The starting design is a 65-residue minibinder that lays its first helix across an anti-sigma factor antagonist from Pseudonocardiales.

Target: MKPASDERTPDGGEFVVDRPDREQLINIVTDERDDAVVLTVTGEIDGLTAPRLQRKMDEAFDVLDGRALIVDLSDVQFLGSPGLRTLRESAETAVHKRGFQTLRVVVDDQRPVIRPIEIVGLDQVLALYHTVEHALAGGKLRD

Starting design: PPPPYFPGLSREEERFFRRYIRELMLEALQMGPEEARRFLARLYRLLNPDERAIFLDIYREVFGQ

Backbone model:
């Protein structure tokens, strides 16, 4: 059986191998606020799930209307190379096509997702925060 | 504030990093041999000493050396 990439139609009206398990590996909740669009991501970001993150990022860019875009990765359990590529491309889109400032990303310093971001140098193109509240304010998280 | 000289990784950090490196090395197996070596050498240079030790363990696991 080939990958479930063919089940883009949003409907389980029949037996395709497009299983809910793929959607259960990543969950993305969009919260449109007056001053920001916040994408809250949970689960794992890998080659199987990164395309859904990419689509949610693209949709968010289309509705920003001058608001900040915040990607909350604080509950992400794994961030692999495909997820890093998605974040890099979205950061470039934010700067080059939309004239926005740096993409704001929330990471929990008790989760190890920040290290791959550093290794590939994304910390030089992302604005990293430890809470959504700090990302909304653009302030620092330091106690 | 930077950690002390040569800090260890927590168990969670180590487990995460092993998975991350293993996946990168499996991607490297899909490259040509020369491209894979350049990719992995570049990655290695970016790592700290604790991470390099883990990298070498995973390298032996994936490439059989």

Along binder helix 1, F16 nestles among target F78, L79, P112, V113 and P116, while Y20 rests on target L84 and P116. Salt bridges flank this nonpolar centre, joining binder E12 to target R111, binder R19 to target E44, and binder E51, in helix 3, to target R115. All structures here are computed, and every verdict on binding comes from a prediction rather than a measurement. Each mutant edits the binder and is compared with the parent sequence, the best design so far.

Q: Binder L47, in a loop, grazes target R115 and I119. What does L47->A do?

A: The mutant is predicted to bind worse and is dropped. It has no reliable pose, so the cause is uncertain, but leucine may supply packing or loop support that alanine cannot.

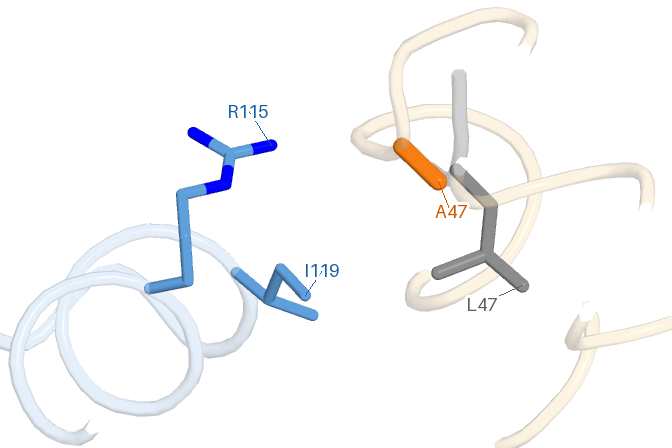
L47->A beside target R115 and I119, with the old side chain gray, the new one orange and target residues blue. The close-ups each come from a single predicted structure, whose polar contacts are dashed; the text goes by what most predictions agree on, which may be fewer bonds.

Q: Binder P1 has no stable target contact, F16 fills the nonpolar centre, and R19 pairs with target E44 while leaning on F78. How does P1->D/F16->E/R19->L fare?

A: It is expected to be a weaker binder, and the parent sequence stays. No dependable pose emerges. Putting a charge in the nonpolar patch and removing a salt bridge are both plausible costs, though this mutant cannot separate them.

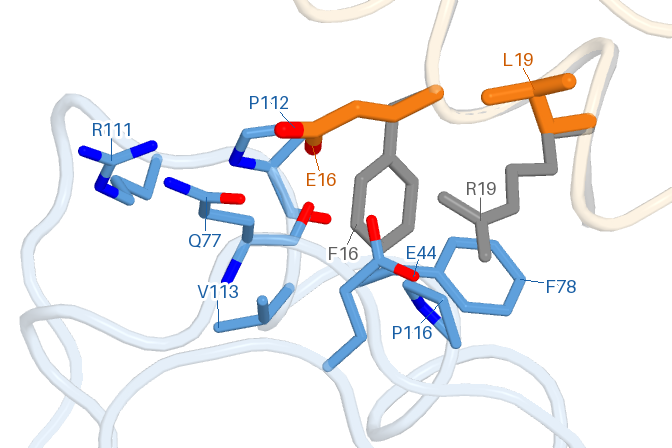
F16->E/R19->L, overlaid on the parent's pose, with target E44, Q77, F78, R111, P112, V113 and P116.

Q: Binder E12 meets target R111 and P112, E23 lies against target F78, and loop residue N48 brushes target R115. What follows from E12->D/E23->N/N48->D?

A: These edits are expected to reduce affinity and are discarded. The binder's placement becomes uncertain. The shorter side chains at 12 and 23 may fall short of their partners, but no single edit can be blamed.

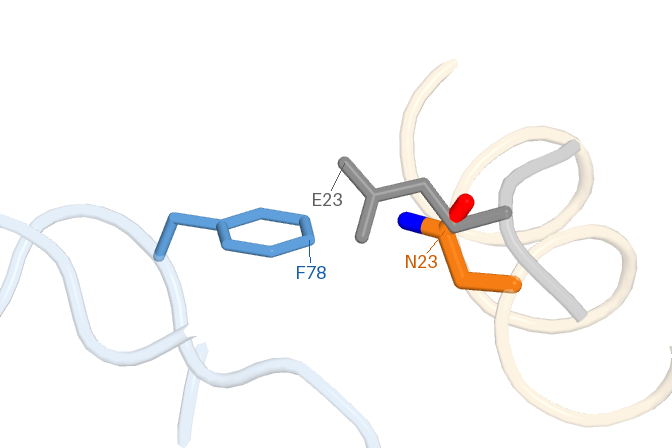
E23->N next to target F78.

Q: Binder L46, in helix 2, only skims target R115 and I119. What happens with L46->K?

A: The mutant is predicted to bind better and becomes the parent sequence. K46 makes a backbone hydrogen bond to target R115 and also bonds to the backbone of target I119. Elsewhere, binder E13 gains contact with target P112, and binder F16 with target Q77. A long side chain with a polar tip probably suits the exposed backbone here.

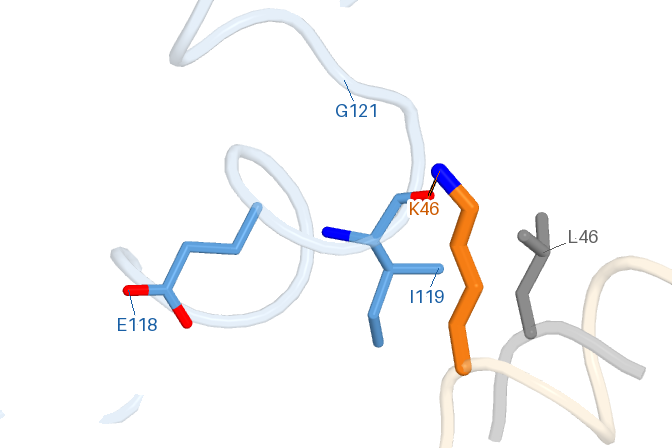
L46->K with target E118, I119 and G121.

Q: Binder Y20, in helix 1, sits on target L84 and P116. How does Y20->W compare?

A: Tryptophan is expected to enhance affinity, and it is kept. It retains both contacts and reaches target F78, G80, I119 and V120, although binder F16 leaves target Q77. The larger ring likely covers the nonpolar patch more fully.

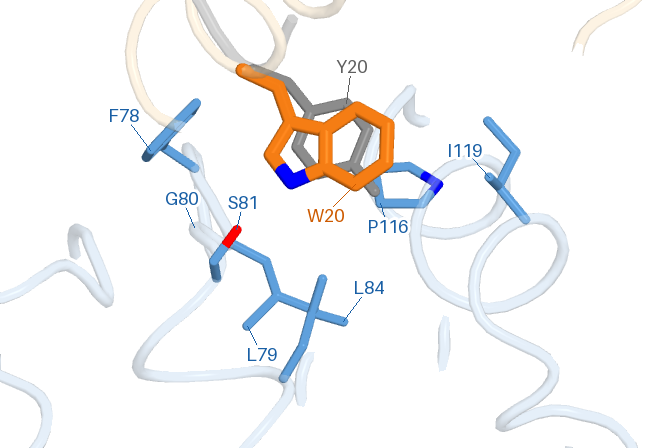
Y20->W among target F78, L79, G80, S81, L84, P116 and I119.

Q: Binder F17, also in helix 1, makes glancing contact with target I119. What does adding a hydroxyl through F17->Y do?

A: This mutant is predicted to bind worse, so F17 stays. Y17 presses against target P112 and R115, but binder W20 loses target V120 and binder L47 loses target I119. Accommodating the hydroxyl may disturb neighbouring packing.

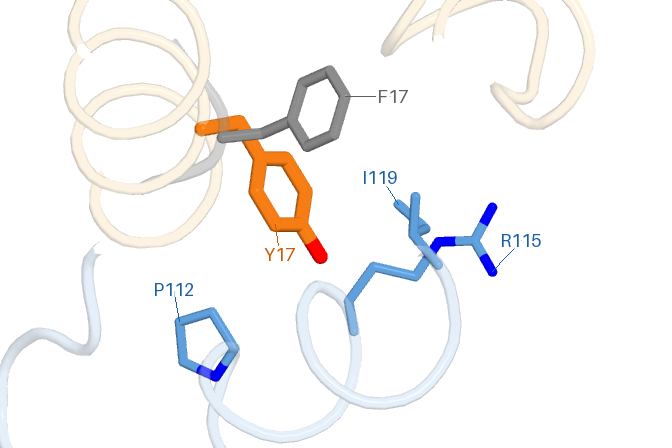
F17->Y with target P112, R115 and I119.

Q: Further along helix 1, L24 just reaches target S81. Does L24->M matter?

A: Predicted binding is about the same, and the parent sequence stands. Methionine touches target S81 just as lightly, consistent with one nonpolar side chain standing in for another. Binder W20 loses target G80 and V120 at no evident cost.

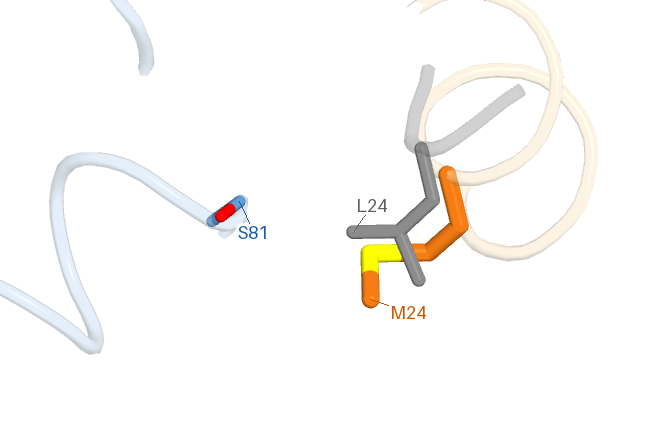
L24->M beside target S81.

Q: In binder helix 1, E13 rests on target P112, R19 engages target E44 and F78, and E27 forms a salt bridge with target R85. What comes of E13->M/R19->F/E27->L?

A: The result is expected to be a much weaker binder and is set aside. It cannot be placed with confidence. Replacing these charged residues with nonpolar ones removes the partners of target E44 and R85, a likely cost, though each edit's share is unknown.

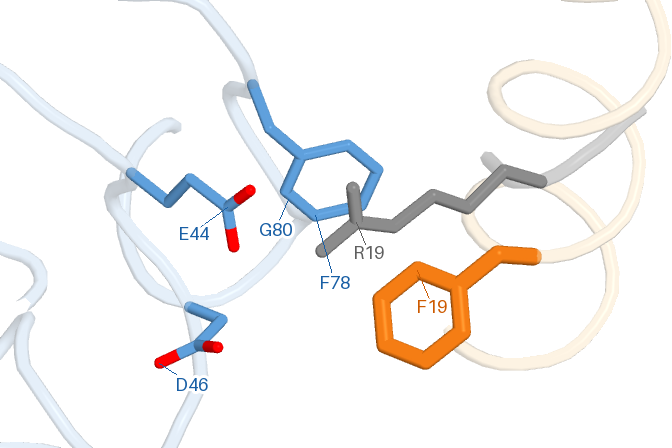
R19->F with target E44, D46, F78 and G80.

Q: Binder F17 still grazes target I119. What is the effect of F17->M?

A: The edit is expected to enhance affinity and joins the parent sequence. M17 only brushes target R115 and I119. Binder E12 gains a salt bridge to target R111, while W20 loses target G80 and E27 loses its bridge to target R85. These contacts do not clearly explain the gain; a flexible nonpolar chain may simply fit more easily than a ring.

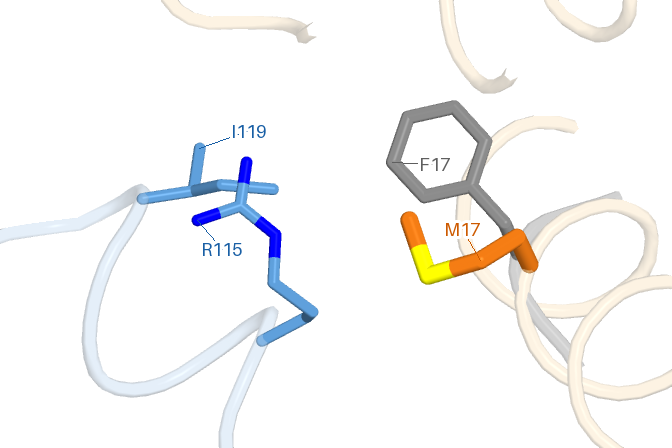
F17->M near target R115 and I119.

Q: With binder M17 lightly touching target R115 and I119, how does the similarly sized M17->Q fare?

A: It is predicted to bind far worse, so methionine remains. Q17 holds no lasting target contact, binder E12 and E13 leave target P112, and E12 loses its bridge to target R111. Binder E27 and K46 regain bonds to target R85 and R115, respectively, without making up the loss. Together with the tyrosine result, this suggests that position 17 tolerates polar groups poorly.

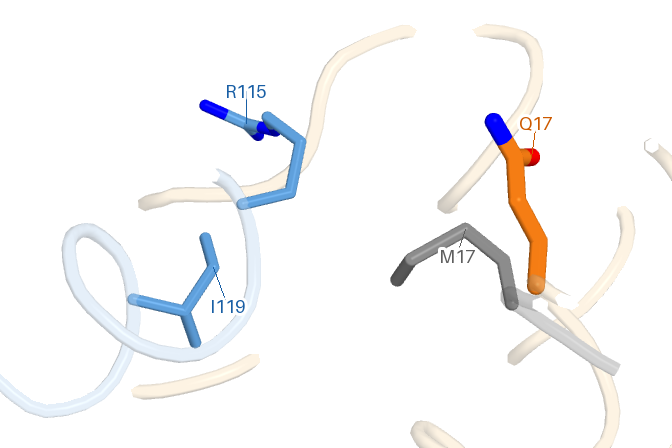
M17->Q near target R115 and I119.

Q: Binder R19 pairs with target E44 and lies along F78. What does R19->N do alone?

A: It is expected to reduce affinity sharply and is not kept. No trustworthy pose remains. Asparagine lacks both the charge and the reach of arginine, so the loss of R19 may also have contributed to the earlier combined results.

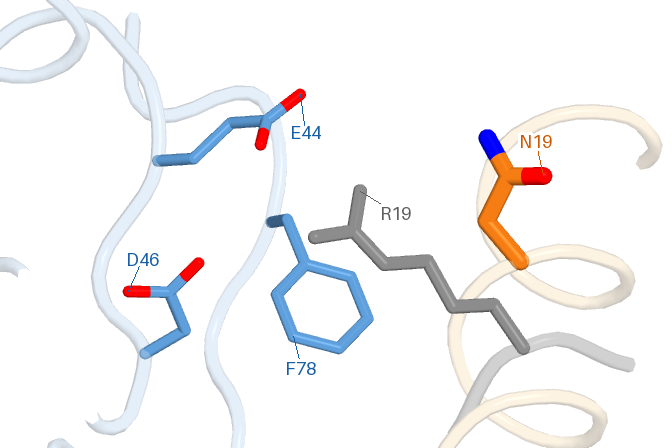
R19->N with target E44, D46 and F78.

Q: Binder L24 skims target S81, N48 skims target R115, and I54, in helix 3, has no regular target contact. What about L24->Q/N48->K/I54->L?

A: This mutant is expected to be a stronger binder, and all three edits carry forward. Q24 hydrogen-bonds to target S81. K48 packs against target R115 despite their like charges, binder M17 also settles against R115, and L54 stays off the interface. The new hydrogen bond is a plausible contributor, but no edit is isolated.

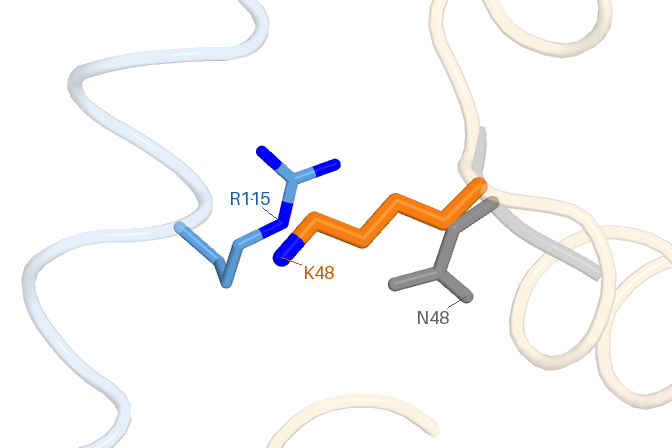
N48->K beside target R115.

Q: Binder L29, in helix 1, makes no stable contact with the target. What does L29->K change?

A: Expected affinity hardly moves, and L29 is retained. Lysine finds no target partner either, which probably explains the result.

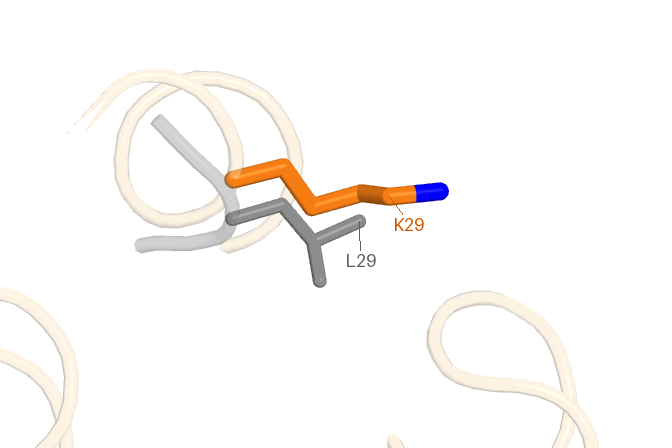
L29->K, with no target residue close enough to draw.

Q: Binder F63, in helix 3, also lies off the interface. How does F63->M compare?

A: It is predicted to bind about as well, leaving the parent sequence in place. M63 remains out of contact. Binder F16 picks up target Q77, and K46 regains its hydrogen bonds with target R115 and I119, apparently to little effect.

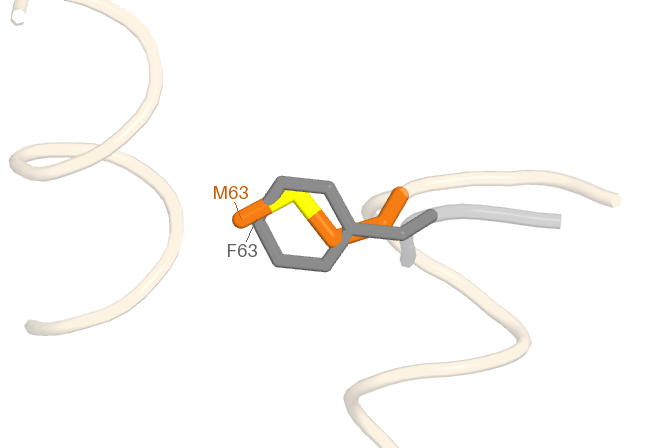
F63->M, with no target residue in drawing range.

Q: Binder E13 touches target P112, R19 meets target E44 and F78, and E23 also leans on F78. What results from E13->N/R19->M/E23->S?

A: The mutant is predicted to bind much worse and is discarded. The pose shifts, and binder E12 leaves target P112. N13 still touches target P112 and M19 target F78, but S23 scarcely reaches that ring, and the bridge to target E44 is gone. This fits a need for charge at 19, although the other edits may contribute.

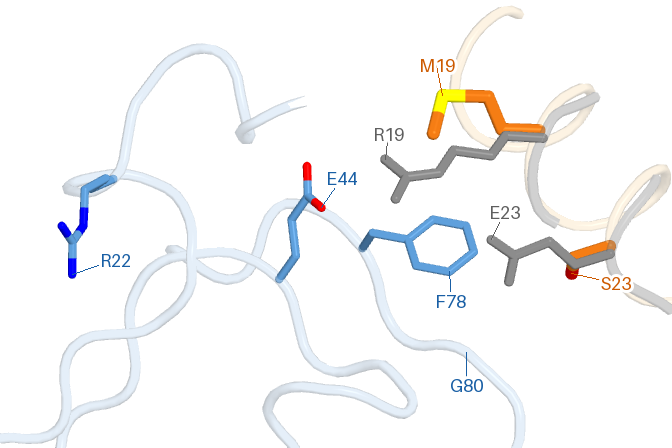
R19->M/E23->S with target R22, E44, F78 and G80.

Q: Binder R37, in helix 2, has no persistent target contact. What does reversing its charge with R37->E do?

A: Predicted affinity is essentially unchanged, and the edit is not adopted. Binder F16 gains target Q77, but E37 makes no steady contact and is probably too distant to matter.

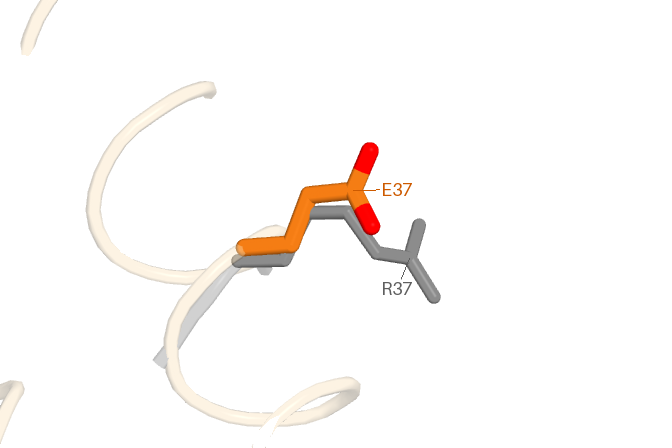
R37->E, with no target residue near enough to show.

The best design overall carries F17->M/Y20->W/L24->Q/L46->K/N48->K/I54->L. It is predicted to bind far better than the starting design, with a confidently modelled interface.

Final design: PPPPYFPGLSREEERFMRRWIREQMLEALQMGPEEARRFLARLYRKLKPDERALFLDIYREVFGQ

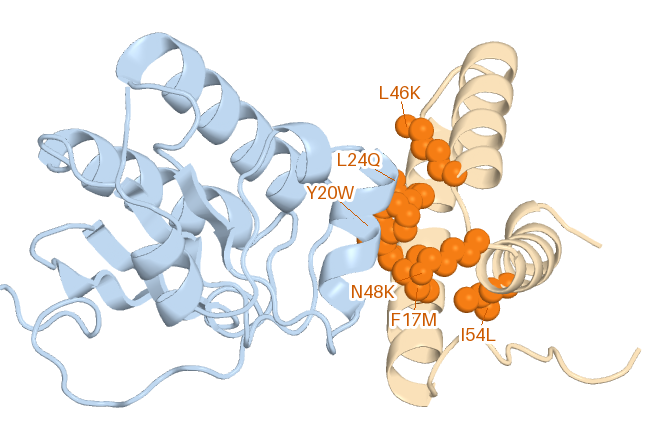
The final complex, with the target pale blue, the binder pale orange and side chains that differ from the start as orange spheres.

Against this target, the predictions favor a helix with large aromatics at its centre: binder F16 over target F78, P112, V113 and P116, and binder W20 over target F78, L84, P116 and I119, with a hydrogen bond to the backbone of target L79. Beside them, they favor flexible, nonpolar methionine at 17 and arginine at 19 to pair with target E44. Near target I119, they prefer lysine at binder position 46 and leucine at 47.

The best model also has a polar rim, whose residues are less well tested individually. Binder E12 and E51 pair with target R111 and R115, respectively, and binder Q24 and E27 hydrogen-bond to target S81. The predictions argue against replacing binder R19, adding a polar group at 17 or trimming L47 to alanine, and less directly against a charge at 16 or shorter side chains at 12 and 23. The edits tried away from the interface, at 29, 37 and 63, offer no predicted gain.